The target is the UPF0122 protein CJ205_06865 from Dolosicoccus paucivorans, or possibly one domain of it.

Target sequence: MKDSEVASVSLEKMVRLNQLYSFYASLLTDRQREIFRMYYAEDFSLGEIAETIGISRQGVRDSLKRSEEALEHYETHLQLSKRRSRRQMILSDMEDLITDDSPLYPLIKQLHQMDVE

The binding site is mostly helical, and the binder is a 77-residue minibinder.

Starting design: MKKEEVEELVRELRKLLKKYKSPELRRMFERQLERAKGKPSEEVIHTLKVGIEAIKQGGFTAAVASIFLRRFRRLLA

The predicted pose of the binder on its target:
């Protein structure tokens, strides 16, 4: 069972790190990606990951910390997540100006989908 | 009041979920959103607000959606 943490900070951190991971996962090692997904996406506890991977709980925690620091470092310099958020705000504003049967609607939806992928 | 705020946030989240092409995840959320209206709390309000922001930021993948579904199951148990 995943340890209960302060929900508000933990939830926001989990969401943010998953968002950064969507941009920068290929810059992590295969082992880092595996451990990251188990903890932040699949809700495995540190103990469950340690048993599955075959390392100590501290080793899992260290790998997660290094991955988190790397993801934040890449975002500080590349800002892909921040830029996506800005694009989504603009697209949402444009969508609010039209109706669902506007010829622009499918183009706006395509642009939304590009960022989701 | 918390109940009214939860209902307003649920309406906003439903509107945003319609922007996604994953009808299965929308249906899974619908059950939790109805439950949340019956159990208003600060924790439910916060979870809804973080979810709304995550969708607006364009990173609402299946993994992120699963985080919220698990959180709602815990809060609404």
């Amino acid at each position: 069972m995943k340890d209960s943490e302060v929900a508000s900070v933990s939830l926001e951190k989990m969401v943010r790190l998953n968002q950064l991971y969507s941009f920068y996962a290929s810059l992590l090692t295969d082992r880092q990606r595996e451990i990251f997904r188990m903890y932040y996406a699949e809700d495995f506890s540190l103990g469950e990951i340690a048993e599955t991977i075959g390392i100590s709980r501290q080793g899992v925690r260290d790998s997660l910390k290094r991955s988190e620091e790397a993801l934040e470092h890449y975002e500080t310099h590349l800002q892909l997540s921040k830029r996506r958020s800005r694009r989504q705000m603009i697209l949402s504003d444009m969508e609010d100006l039209i109706t669902d049967d506007s010829p622009l609607y499918p183009l706006i939806k395509q642009l939304h989908q590009m960022d989701v992928e | 009041m918390k109940k009214e705020e939860v209902e307003e946030l649920v309406r906003e989240l439903r509107k945003l979920l319609k922007k996604y092409k994953s009808p299965e995840l929308r249906r899974m959320f619908e059950r939790q959103l109805e439950r949340a209206k019956g159990k208003p709390s600060e924790e439910v309000i916060h979870t809804l607000k973080v979810g709304i922001e995550a969708i607006k930021q364009g990173g609402f993948t299946a993994a992120v959606a699963s985080i919220f579904l698990r959180r709602f199951r815990r809060l609404l148990a």

The site combines the target's hydrophobic L11, M14 and V15 with polar and charged residues, including E12, N18, Q19, D43, R84 and S85. All structures and binding outcomes here are computed predictions, not measurements. Each design makes changes to the baseline, the best binder so far.

## Design 1

What happens with Q to D at position 57 and R to F at position 70?

Result: Computed binding goes down sharply, with no reliable pose. The pair removes the Q57 side chain that hydrogen bonds to target Q19 and the R70 charge that pairs with target D43. Either loss could matter.

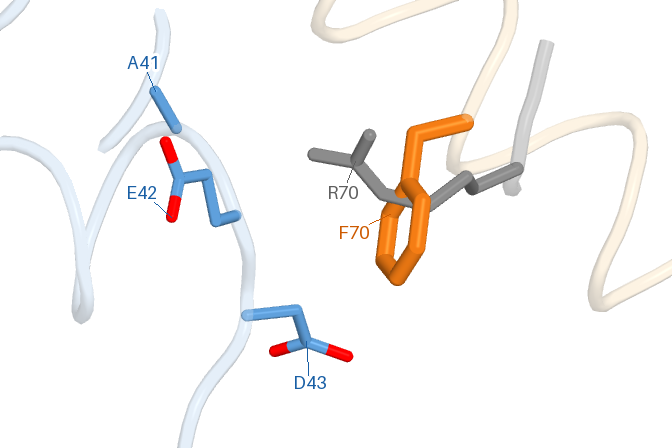
R to F at position 70, with the old side chain gray, the new one orange, and target A41, E42 and D43 blue. Throughout, dashed lines are the polar contacts of just the one model drawn; a bond that most other predictions lack is treated as absent in the text.

## Design 2

What does T to N at position 61 do?

Result: It is predicted to boost binding and joins the baseline. This loop threonine has no steady target contact, whereas asparagine brushes target N18 and S22. Its amide may suit these polar neighbours.

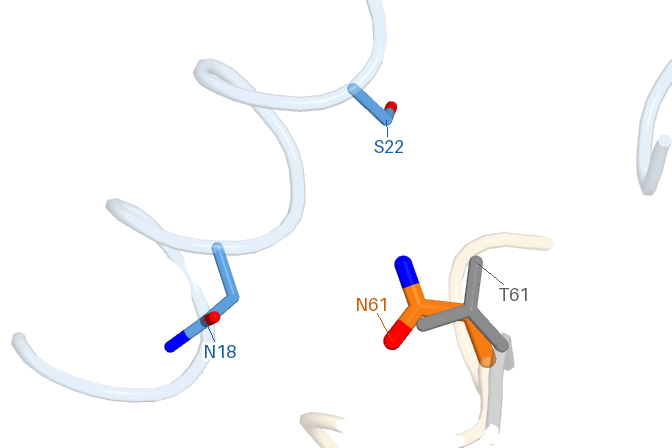
T to N at position 61, with target N18 and S22.

## Design 3

How does Y to Q at position 20 fare?

Result: Computed binding is about the same, so the baseline stays. The loop tyrosine rests against target H112 and glutamine loses that contact, suggesting it contributes little.

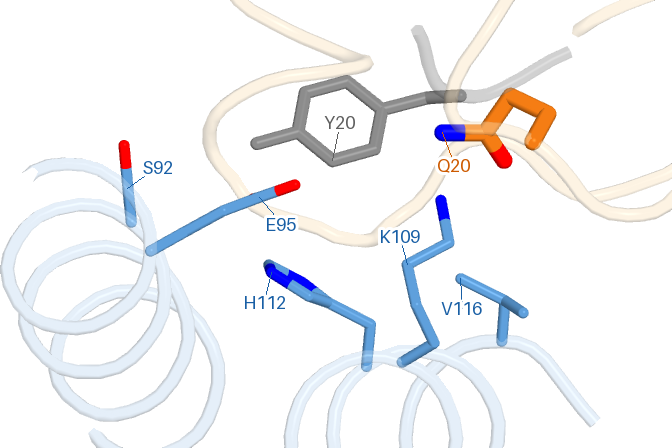
Y to Q at position 20, with target residues including H112 and V116.

## Design 4

What follows from K to R at position 19?

Result: Little difference in binding is expected, and the baseline keeps lysine. In the binder's first helix, a salt bridge to target E95 gives way to a hydrogen bond with target H112, while binder Y20 gains contact with target V116. These may offset one another.

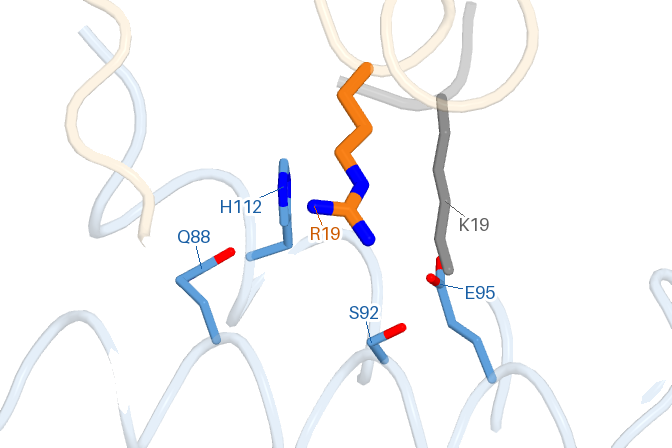
K to R at position 19, with target E95 and H112 and the old binder overlaid on the new pose.

## Design 5

What about Q to R at position 57, F to Y at position 68 and R to N at position 71?

Result: This is expected to be a much weaker binder, and it has no dependable pose. In the baseline, Q57 meets target S85, F68 lies against target L11 and V15, and R71 also covers that leucine. Added polarity over this hydrophobic patch may hurt, but no change is isolated.

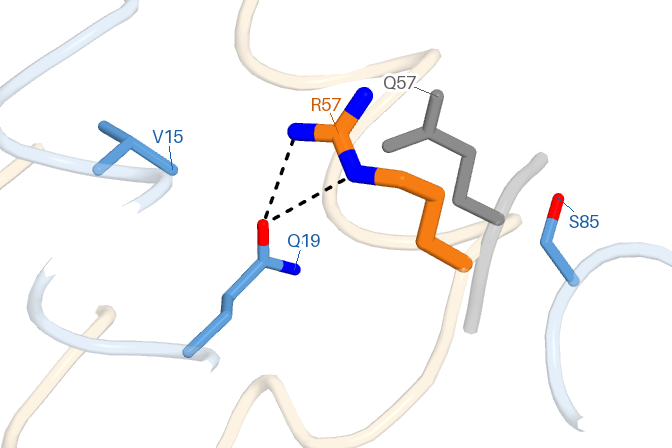
Q to R at position 57, with target V15, Q19 and S85.

## Design 6

How do H to N at position 46, V to S at position 50 and Q to L at position 57 combine?

Result: They are predicted to diminish binding greatly, leaving the pose uncertain. Binder H46 normally hydrogen bonds to target E12, V50 sits against target L11 and E12, and Q57 meets target S85. Small, polar serine may cover the leucine poorly, though any of the changes could contribute.

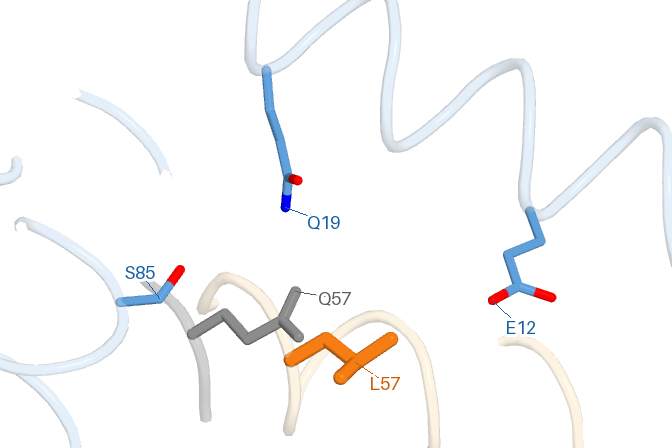
Q to L at position 57, with target E12, Q19 and S85.

## Design 7

What is the effect of S to D at position 22?

Result: Computed binding holds roughly level, and the change is not kept. Neither residue makes steady target contact from this loop, which may explain why the added charge matters little.

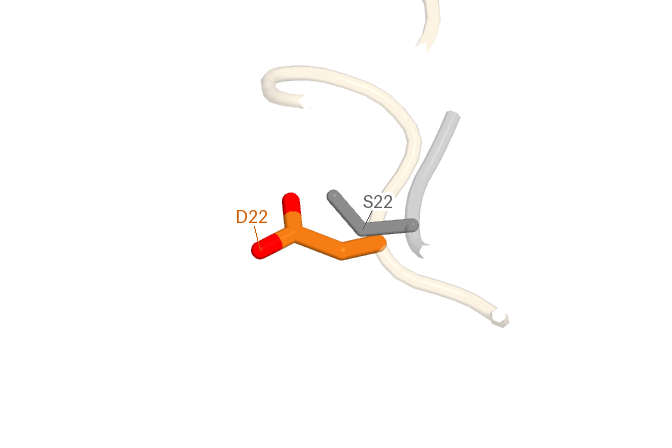
S to D at position 22, with no target residue close enough to draw.

## Design 8

What comes of K to Y at position 19, Q to E at position 57 and N to Q at position 61?

Result: The set is expected to hurt binding badly, and no clear pose emerges. It removes the charge pairing with target E95, puts an acid by target S85 and lengthens the amide near target N18 and S22. These effects cannot be separated.

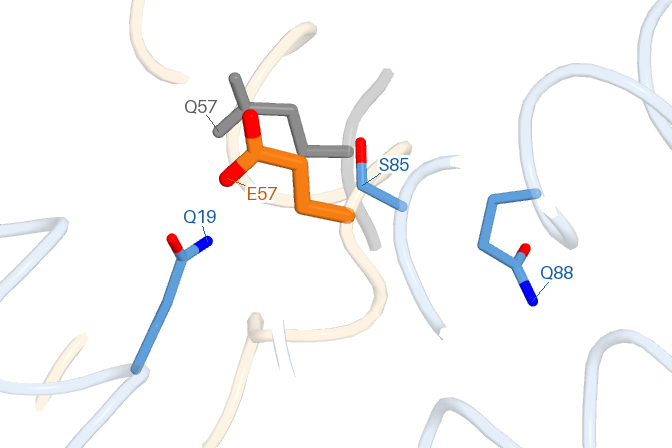
Q to E at position 57, with target Q19, S85 and Q88.

## Design 9

What happens with K to F at position 19, Q to M at position 57 and R to P at position 74?

Result: Computed binding falls steeply, with no trustworthy placement. Nonpolar side chains replace the partners of target E95 and S85. Binder R74 has no steady target contact, but proline could distort its helix.

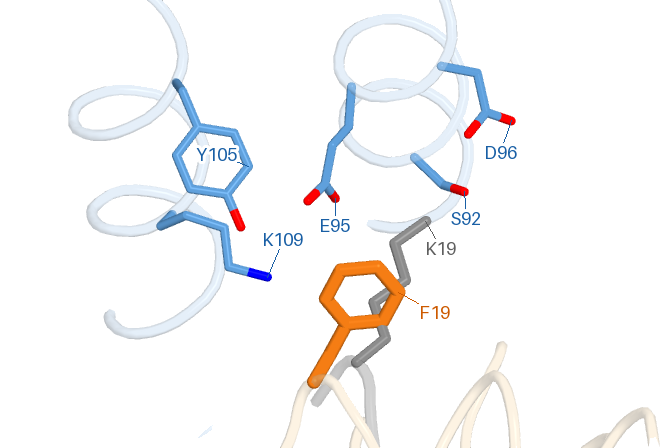
K to F at position 19, overlaid on the earlier pose, with target residues including E95 and K109.

## Design 10

How do G to R at position 58 and R to Y at position 71 fare?

Result: A far weaker binder is expected, with its pose unresolved. In the baseline, the G58 backbone hydrogen bonds to target R84, and R71 leans on target L11. The loop may need glycine's flexibility, though either change could be responsible.

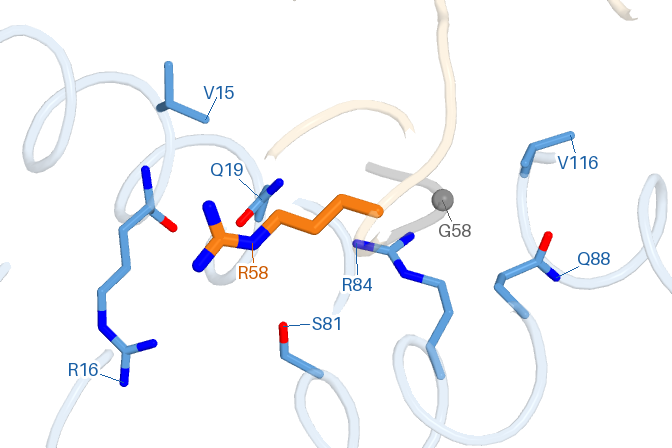
G to R at position 58, overlaid on the earlier pose, with target residues including Q19 and R84.

## Design 11

What does F to W at position 68 do?

Result: It is predicted to diminish binding, so F68 stays. From the binder's fourth helix, phenylalanine covers target L11 and V15, while tryptophan only grazes L11. The larger ring apparently fits less well.

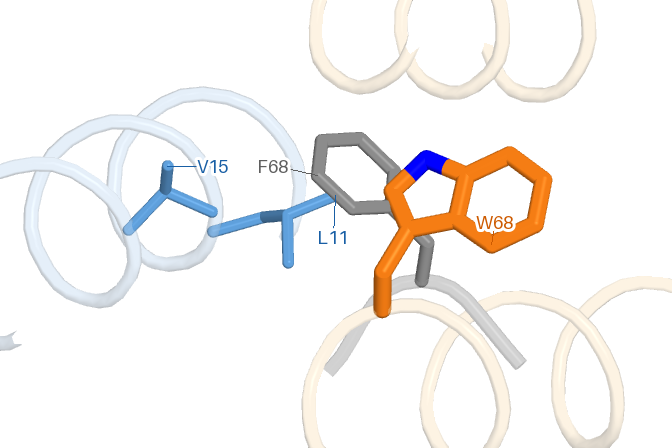
F to W at position 68, with target L11 and V15.

## Design 12

What about E to Q at position 53 and A to N at position 63?

Result: Computed binding goes up, and both changes enter the baseline. Binder A63 lightly touches target N18, whereas the longer asparagine settles against target A41. Position 53 has no steady target contact either way, but losing its charge could also contribute.

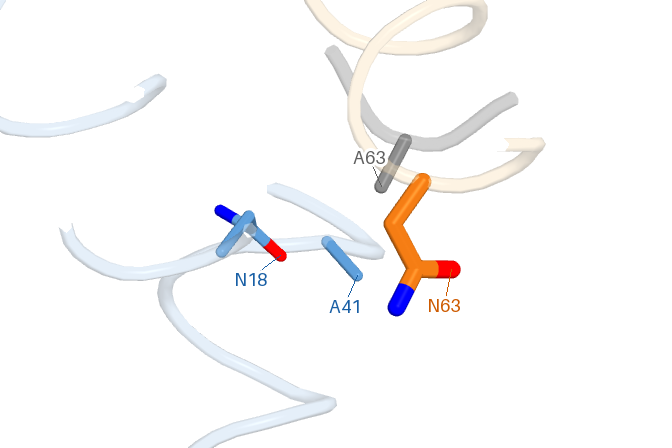
A to N at position 63, with target N18 and A41.

## Design 13

How does I to Y at position 67 fare?

Result: It is expected to hurt binding greatly. Isoleucine in the fourth helix contacts target M14, and tyrosine adds target L11, as does binder H46. However, binder R70 trades its salt bridge with target D43 for contact with target E42. The bulky ring may shift the interface unfavorably.

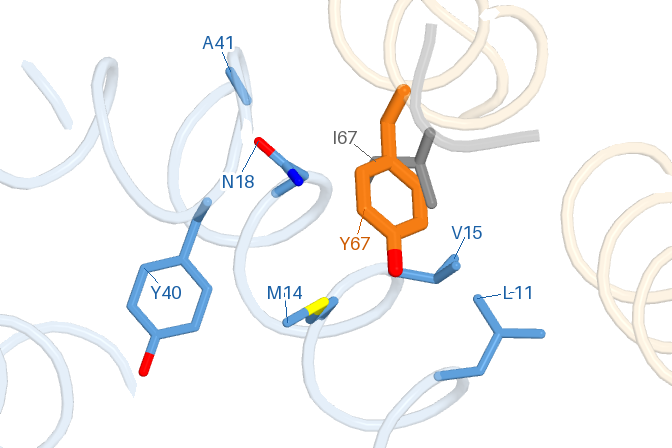
I to Y at position 67, with target residues including L11 and M14.

## Design 14

What follows from V to W at position 50?

Result: Computed binding drops sharply, and the binder cannot be placed reliably. Valine in the third helix fits against target L11 and E12, where tryptophan probably lacks room.

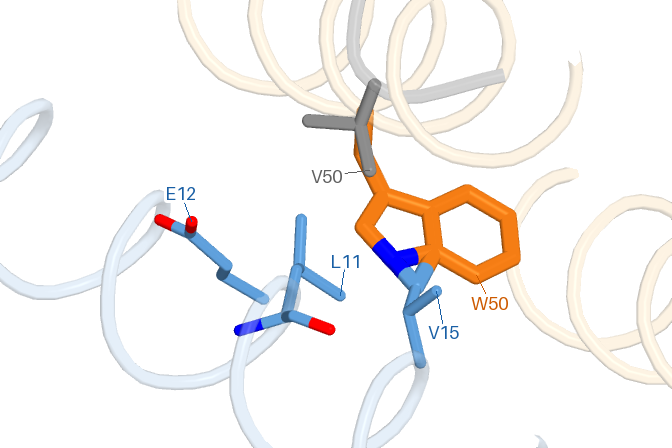
V to W at position 50, with target L11, E12 and V15.

## Design 15

How do L to A at position 13, K to R at position 19 and G to K at position 38 combine?

Result: Predicted binding is essentially unchanged, so none is kept. Position 19 exchanges a salt bridge to target E95 and a backbone hydrogen bond to target K109 for a backbone hydrogen bond to target Q113. The other positions have no steady target contact before or after.

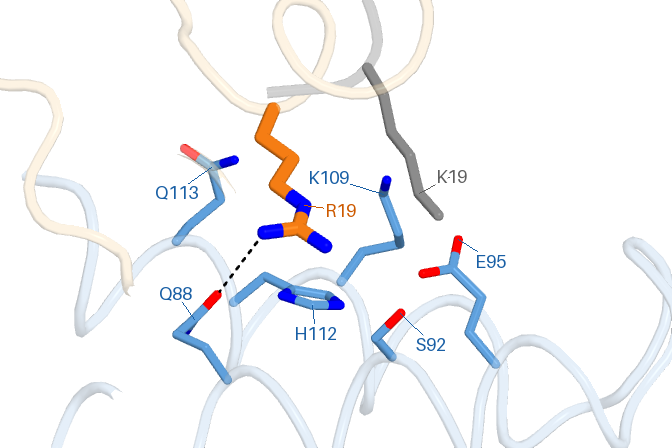
K to R at position 19, with target residues including E95, K109 and Q113.

## Design 16

What comes of V to S at position 50, N to G at position 63 and R to V at position 71?

Result: They are predicted to diminish binding severely, leaving no convincing pose. Binder V50 and R71 both contact target L11, and N63 meets target A41. Shrinking all three plausibly removes too much packing.

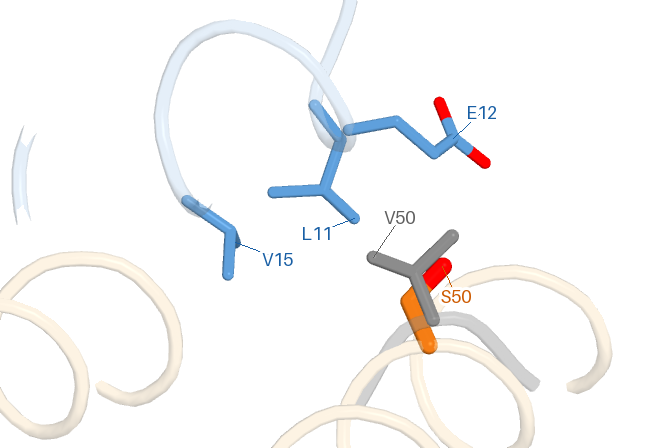
V to S at position 50, with target L11, E12 and V15.

## Design 17

What is the effect of L to I at position 48?

Result: It is expected to help binding and joins the baseline. Neither residue steadily touches the target from the third helix, so contacts do not explain the gain.

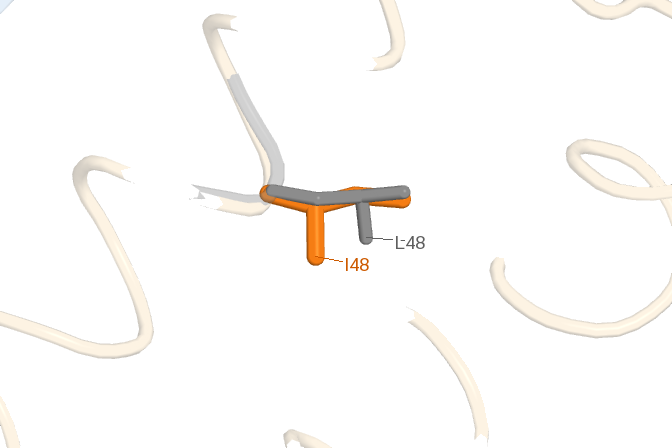
L to I at position 48, with no target residue close enough to draw.

## Design 18

What happens with L to A at position 13, M to R at position 28 and F to L at position 60?

Result: This is expected to be a stronger binder and becomes the baseline. Positions 13 and 28 make no steady target contact, and position 60 grazes target E117 before and after. Binder Q57 gains hydrogen bonds to target Q19 and R84, while Y20 leaves target H112. The benefit may be indirect and cannot be assigned to one change.

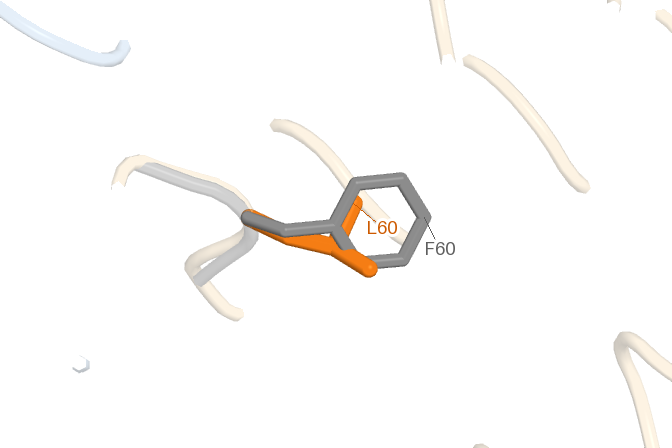
F to L at position 60, with no target residue close enough to draw.

## What the target wants

Design 18 is the overall best, with computed binding far above the start. It also carries the changes from designs 2, 12 and 17.

Final design: MKKEEVEELVREARKLLKKYKSPELRRRFERQLERAKGKPSEEVIHTIKVGIQAIKQGGLNANVASIFLRRFRRLLA

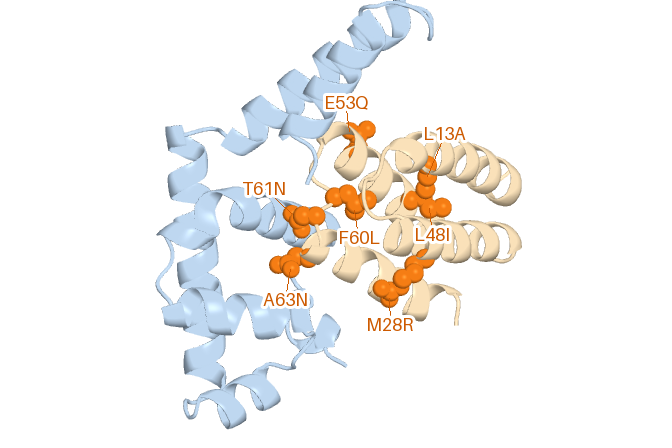
The final complex, with the target pale blue, the binder pale orange and side chains that differ from the start as orange spheres.

The predictions favor closely fitted hydrophobic side chains, binder V50, V64, I67 and F68, over target L11, M14 and V15, supported by binder T47 and R71. Around this patch they favor polar partners: H46 for target E12, Q57 for target Q19, the G58 backbone for target R84, asparagines at 61 and 63 for target N18, and positive R70 for target D43. The single changes tried at binder positions 19, 20 and 22 matter little.

The predictions argue against larger aromatics at positions 50, 67 and 68, each of which diminishes computed binding on its own. They also favor keeping Q57 and R71, although those residues are only ever replaced alongside others.